User: The target is a MOSC domain-containing protein from Eubacteriales, possibly just one domain of it, and the binder is a nanobody.

Target sequence: MWIVQGISKKKDDVWKNHQEIFLQTSKDENISLITSKGYDSLTQDIIKGFCHFKFKANFVIKGIDLEKITINTLLTIGDAVIKITEIEKKCHQQCPAFTKNHSCTLGQQIFFGKVVQEGLVKKGAKVNI

Starting nanobody: EVQLQASGGGFVQPGGSLRLSCAASGSISSLDFVGWFRQAPGKEREFVSAILMDGSGRSYYADSVKGRFTISRDNSKNTVYLQMNSLRAEDTATYYCAPIEDNGRFLRIDYWGQGTQVTVSS

Folding the sequences together gives this model.
Amino acid sequence: MWIVQGISKKKDDVWKNHQEIFLQTSKDENISLITSKGYDSLTQDIIKGFCHFKFKANFVIKGIDLEKITINTLLTIGDAVIKITEIEKKCHQQCPAFTKNHSCTLGQQIFFGKVVQEGLVKKGAKVNI
Amino acid sequence: EVQLQASGGGFVQPGGSLRLSCAASGSISSLDFVGWFRQAPGKEREFVSAILMDGSGRSYYADSVKGRFTISRDNSKNTVYLQMNSLRAEDTATYYCAPIEDNGRFLRIDYWGQGTQVTVSS
């Protein structure tokens, strides 16, 4: 079962956590999502890169099966629907997490979409395809 | 558009110190990070250090320089510094500072400017 574990949104250049948000098609064209595994990796990875320093996701999704997520997947999240536009955050070759003995896998846990149906999303809401 | 220029390189003995400067043509507060990178002859450019430009002062270092190098900034001079202590021969390289921009989806490091040569020799 896939559920919303965390919700954050940037307002006035500051990321703030929320218990709920209302997603709008005209304003939420660039929604970021991360798996709970990727969220834990942001603080727990020993070899860190620029994503670990700065990346914030709008949604943390627990239990999600990434093999079922492709570009154009319609993701129902609470009362809203997000169309998936990207399924991996791309690493830069100059990123410090990209050492000769290690490649960063954090980006594989990150995906992006745009809101195609407006609606309310609460922490604990179900996520379906 | 913010351009960055590295300076302050030179010759130093092993165990010595140097301070590099990264001067900006515009406000460094508009950037996500300022990063230091280096390139030795015949090698690929590698990450050295970065500082987050959000006022937190948070900084990151490559393992090879941790404890020896310190990145800092001076907003009044619109400048980022790299203090390099306990220098070793393997620190010999051309050092570059570069703006790092992160829009949430990708990182861009498009502007490298000229570097400054650091030579550590006995």

What does the site look like?

Advisor: The target presents F50, C51, F53 and K54 on helices, T85, E86 and F112 on strands, and loop residues including N30, K89, K90, H92, Q94 and P96. Numbering runs sequentially along each chain, not by an antibody scheme. All structures here are computed, and every verdict on binding comes from assessing those models, not from measurement. Each variant is compared with the reference, the best design so far.

User: What happens with G104R and L107R together in the binder's CDR3?

Advisor: This variant is predicted to bind more weakly, so the start remains the reference. L107 rests against the target's F50 and H92, whereas R107 only grazes H92. R104 adds a salt bridge to the target's E86 and contacts with N30 and F112, but the pose shifts and the binder's R105 loses its hold on N30, T85 and F112. Losing nonpolar contact with F50 may matter, though the mutations cannot be judged separately.

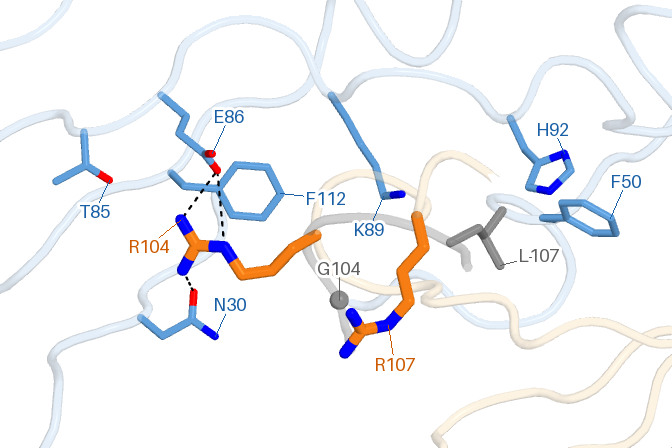
G104R and L107R near the target's N30, F50, E86, H92 and F112, with old side chains gray, new ones orange and target residues blue. The close-ups each come from a single predicted structure, whose polar contacts are dashed; the text counts only contacts that most of the models share.

User: And D102N, also in CDR3?

Advisor: Predicted binding is far weaker. D102 forms a salt bridge with the target's K89 and a hydrogen bond to K54 involving backbone, while the variant has no reliable placement. Asparagine is similar in size but neutral, which suggests that negative charge matters between these lysines.

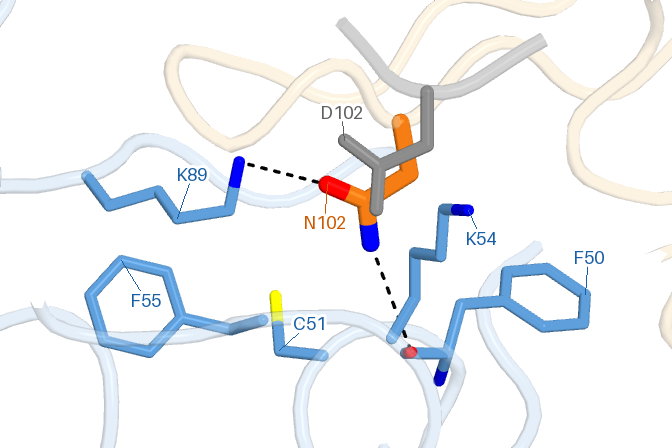
D102N with the target's F50, C51, K54, F55 and K89.

User: What about I109N, further along that loop?

Advisor: Predicted binding is about the same, and I109 stays. Isoleucine leans on the target's H92, while asparagine finds no stable partner. The binder's F37 picks up H92, and its E101 pairs with the target's K54 and K89 as D32 and D102 lose their salt bridges, which may compensate.

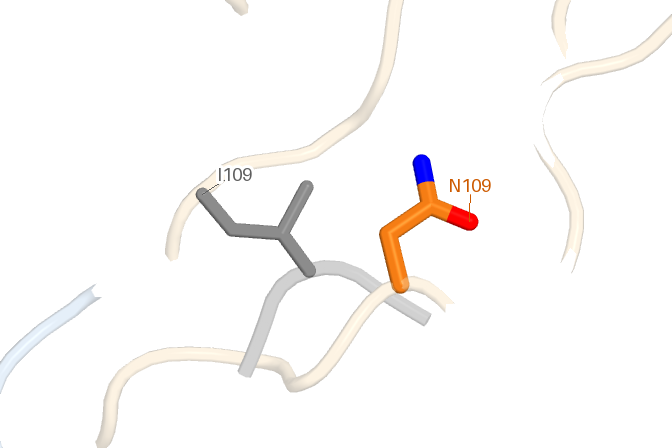
I109N, with the old binder laid onto the new pose and no target residue near enough to draw.

User: How does F106Y in CDR3 fare?

Advisor: It makes no real difference to predicted binding and is not kept. Phenylalanine only brushes the target's K89, and tyrosine brushes K89 and K90. The added hydroxyl seems to find little to do.

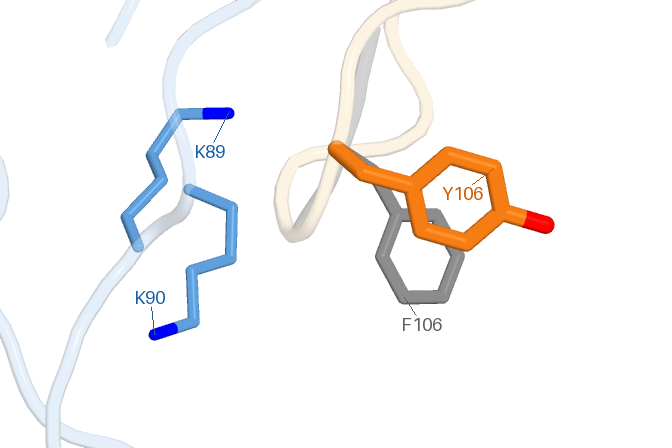
F106Y beside the target's K89 and K90.

User: What does F33M do in CDR1?

Advisor: The variant is predicted to bind about as tightly as the reference, which stands. F33 lies against the target's F50, F53 and K54, and methionine keeps only F53. The binder's framework F37 gains contact with F50, perhaps offsetting the loss.

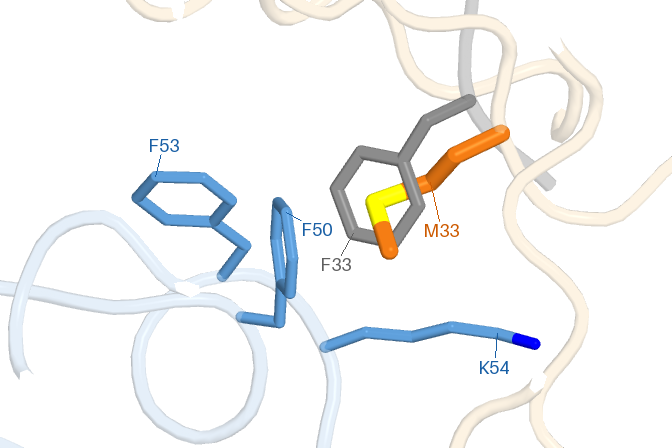
F33M with the target's F50, F53 and K54.

User: And I109T?

Advisor: Predicted binding holds level, so the reference is unchanged. Like asparagine, threonine gives up the target's H92. The binder's F37 reaches F50 and H92, while L107 leaves F50 and D102 loses its salt bridge to K89. Other residues can apparently cover for position 109.

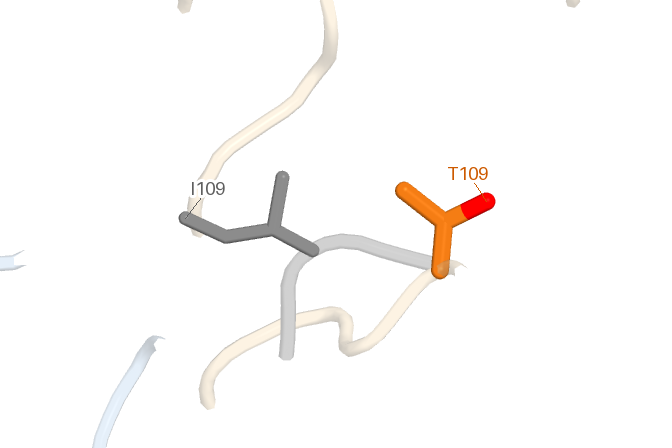
I109T, with the old binder overlaid on the new pose and no target residue within drawing range.

User: What if L107F and I109L come together?

Advisor: The pair leaves predicted binding much as it is, and neither is adopted. F107 keeps the target's F50 and trades H92 for C51 and K89, while L109 touches H92 and Q94. The binder's D102 gains a salt bridge to K54, but its F33 and F47 lose F50, so gains and losses may cancel.

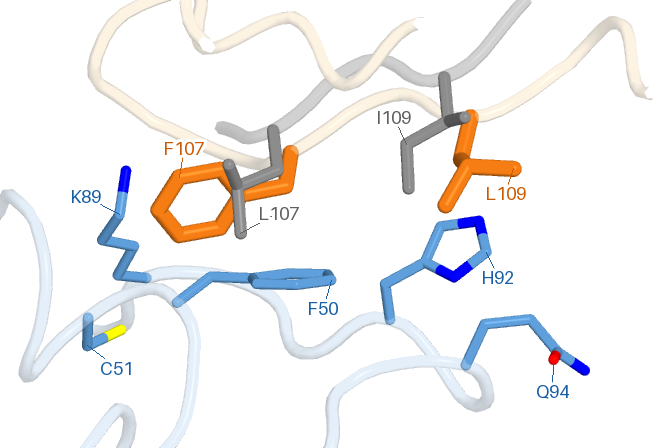
L107F and I109L among the target's F50, C51, K89, H92 and Q94.

User: How about L52M in CDR2?

Advisor: No clear change in binding is predicted, and leucine stays. L52 sits against the target's K54, whereas methionine merely skims F53. That particular lysine contact looks dispensable.

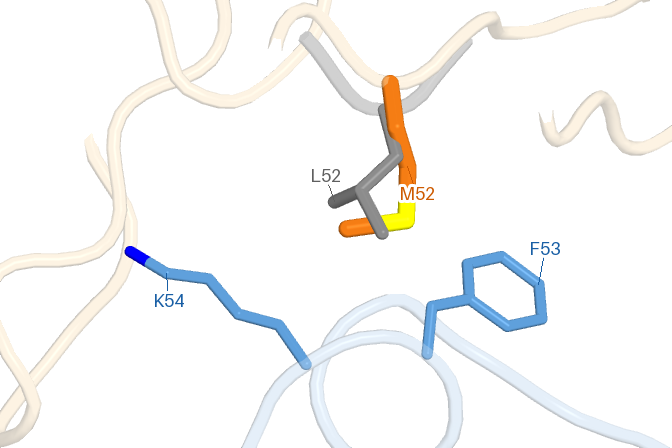
L52M near the target's F53 and K54.

User: What comes of I100Y in CDR3?

Advisor: It is predicted to bind far more weakly and is dropped. I100 nestles against the target's F50, and with tyrosine the complex cannot be modelled confidently. A longer, rigid ring with a polar tip may not fit the space isoleucine fills.

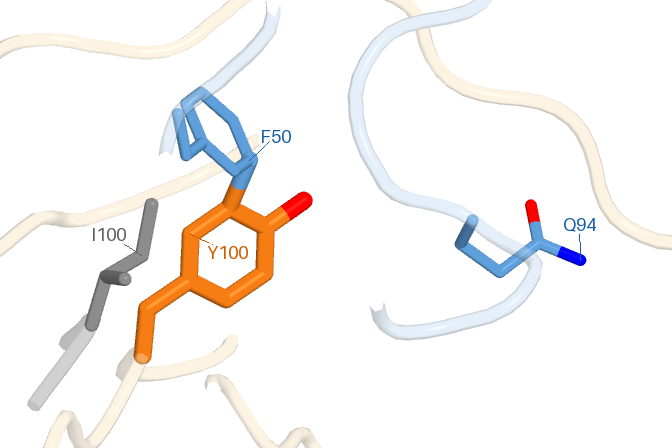
I100Y with the target's F50 and Q94.

User: And G104W combined with L107F?

Advisor: This variant is predicted to bind more tightly and becomes the reference. W104 retains glycine's backbone hydrogen bond to the target's K89 and adds contact with E86 and F112. F107 gives up H92 but spans F50, C51, K54 and K89. The binder's D102 gains a salt bridge to K54, while R105 loses N30, T85 and F112. Broad rings plausibly cover these surfaces better, but neither mutation appears alone, so they share the credit.

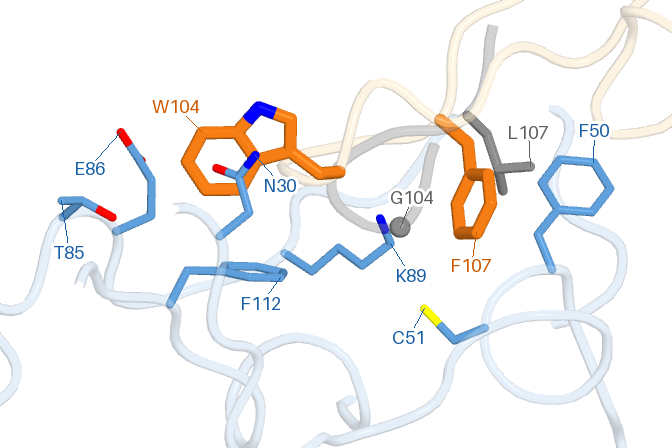
G104W and L107F with the target's N30, F50, C51, E86, K89 and F112.

User: What does F106S do on this reference?

Advisor: Predicted binding hardly moves, and F106 is retained. Both phenylalanine and the much smaller serine touch the target's K90, so the ring appears to contribute little.

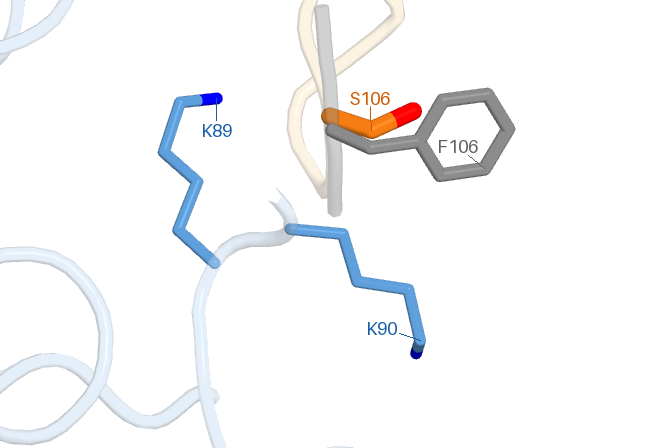
F106S beside the target's K89 and K90.

User: And L52E in CDR2?

Advisor: Much weaker binding is predicted, so leucine remains. L52 contacts the target's K54, and glutamate might seem a natural partner for that lysine, yet no trustworthy pose emerges. Since methionine is tolerated earlier, one inference is that this spot near the target's F53 suits a nonpolar side chain and penalizes a partly buried charge.

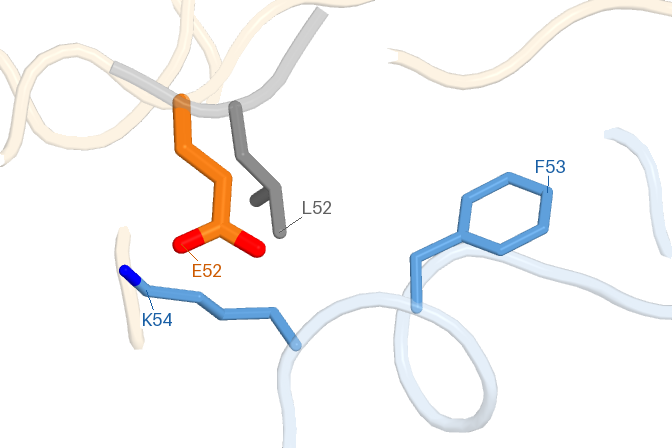
L52E near the target's F53 and K54.

User: What about R105F in CDR3?

Advisor: The variant is predicted to bind more tightly, making it the new reference. R105 forms a salt bridge with the target's E86. Phenylalanine gives that up, but still lies against E86, keeps the backbone-to-backbone hydrogen bond with K90 and adds contact with F112. Covering that aromatic neighbor seems worth more than the charge pair.

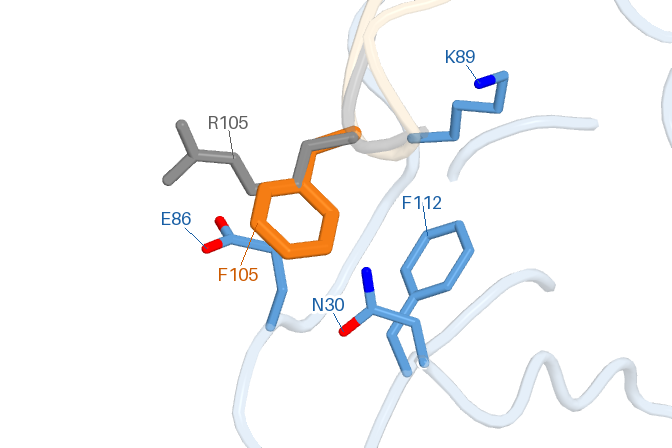
R105F with the target's N30, E86, K89 and F112.

User: How does F33M fare in this background?

Advisor: Here tighter binding is predicted, and M33 joins the reference. F33 now touches the target's F50 and K54, while methionine touches F53 and K54, and the binder's A50 also gains F53. A flexible side chain may settle better against the helix once CDR3 has changed. The same mutation is neutral in the starting design, so context matters.

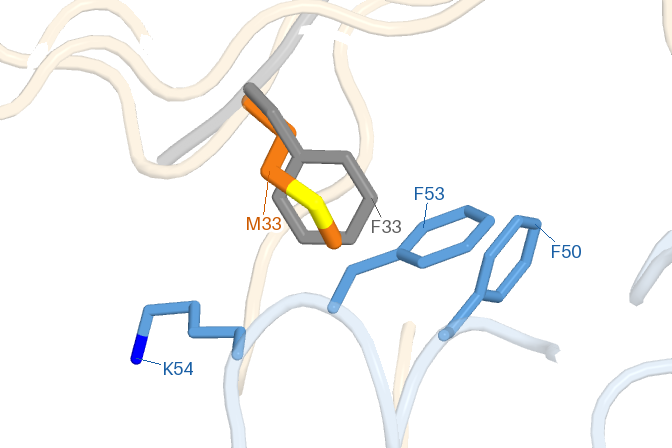
F33M alongside the target's F50, F53 and K54.

User: What happens with D32H in CDR1 plus D102Y in CDR3?

Advisor: Together they are predicted to bind far more weakly, and both aspartates stay. D32 forms a salt bridge with the target's K54, and D102 with K54 and K89. The variant yields no dependable pose. Lost negative charge is a likely cause, consistent with D102N, though added bulk may contribute and the blame cannot be divided.

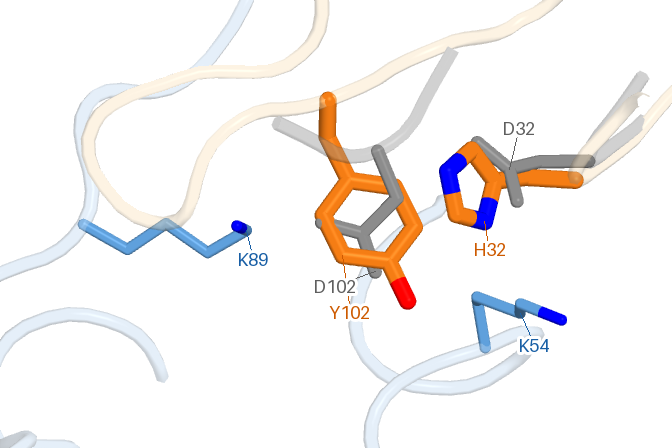
D32H and D102Y with the target's K54 and K89.

User: And D32P by itself?

Advisor: It is predicted to bind more weakly and is set aside. Proline still touches the target's K54, and the binder's L52 gains contact with that lysine, but aspartate's salt bridge is gone. That points to a role for the charge, although proline could also constrain CDR1 unfavorably.

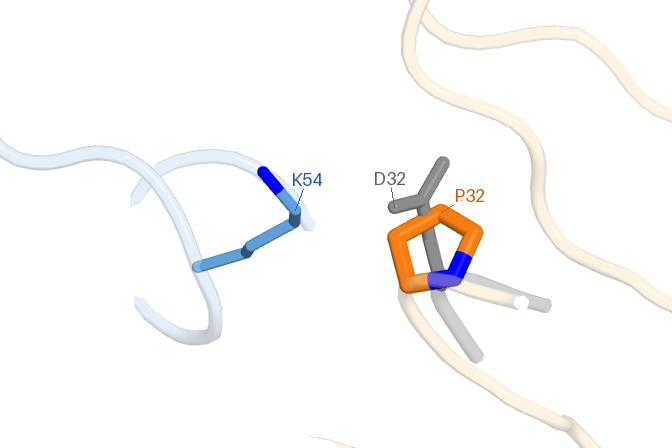
D32P beside the target's K54.

User: What does F106Y do on the current reference?

Advisor: Predicted binding is again essentially unchanged, and F106 stays. Either ring makes only glancing contact with the target's K89 and K90, as expected of a position at the rim.

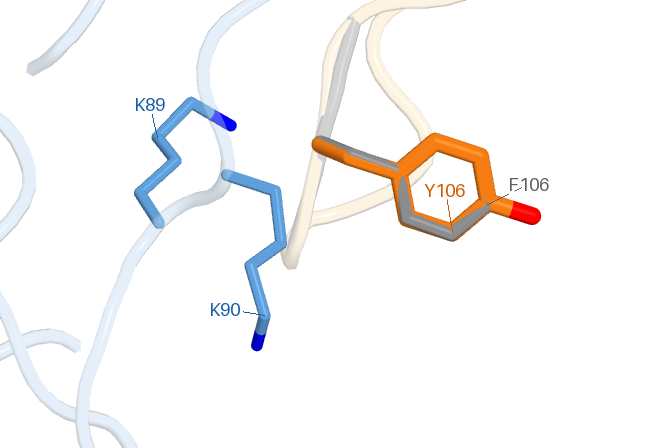
F106Y next to the target's K89 and K90.

User: And W104F in CDR3?

Advisor: The two are predicted to bind about equally, so tryptophan is kept. W104 now rests on the target's N30 and F112. Phenylalanine loses those contacts but preserves the backbone hydrogen bond to K89. The contacts do not explain why the loss costs so little.

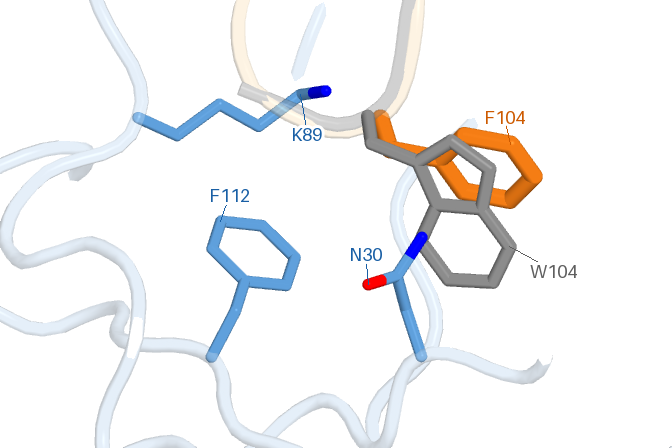
W104F with the target's N30, K89 and F112.

User: Which design comes out best overall?

Advisor: The one carrying F33M, G104W, R105F and L107F. It is predicted to bind far more tightly than the start, with a confidently modelled interface.

Final nanobody: EVQLQASGGGFVQPGGSLRLSCAASGSISSLDMVGWFRQAPGKEREFVSAILMDGSGRSYYADSVKGRFTISRDNSKNTVYLQMNSLRAEDTATYYCAPIEDNWFFFRIDYWGQGTQVTVSS

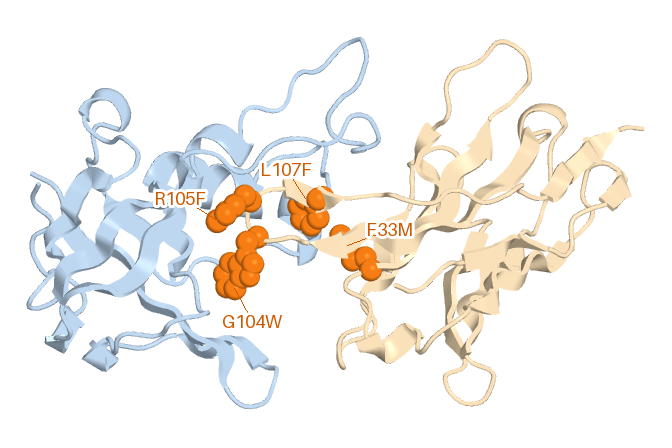
The whole final complex, with the target pale blue, the binder pale orange and side chains that differ from the start as orange spheres.

User: So what does this target want from a binder?

Advisor: The predictions favor nonpolar cover for the target's F50 and F53. The binder's I100, F107 and I109, with framework F37 and F47, gather around F50, while M33, F47, A50, L52 and Y60 meet F53. They also favor aspartates at binder positions 32 and 102, facing the target's K54 and K89.

Near the target's E86 and F112, phenylalanine is preferred to arginine at binder position 105, alongside tryptophan or phenylalanine at 104, with backbone hydrogen bonds securing this stretch to K89 and K90. Binder positions 106 and 109 tolerate the substitutions tried, and methionine at 33 helps only with the remodelled CDR3.

The predictions argue against replacing either aspartate with an uncharged residue, putting tyrosine at 100 or glutamate at 52, and introducing arginines at 104 and 107 together.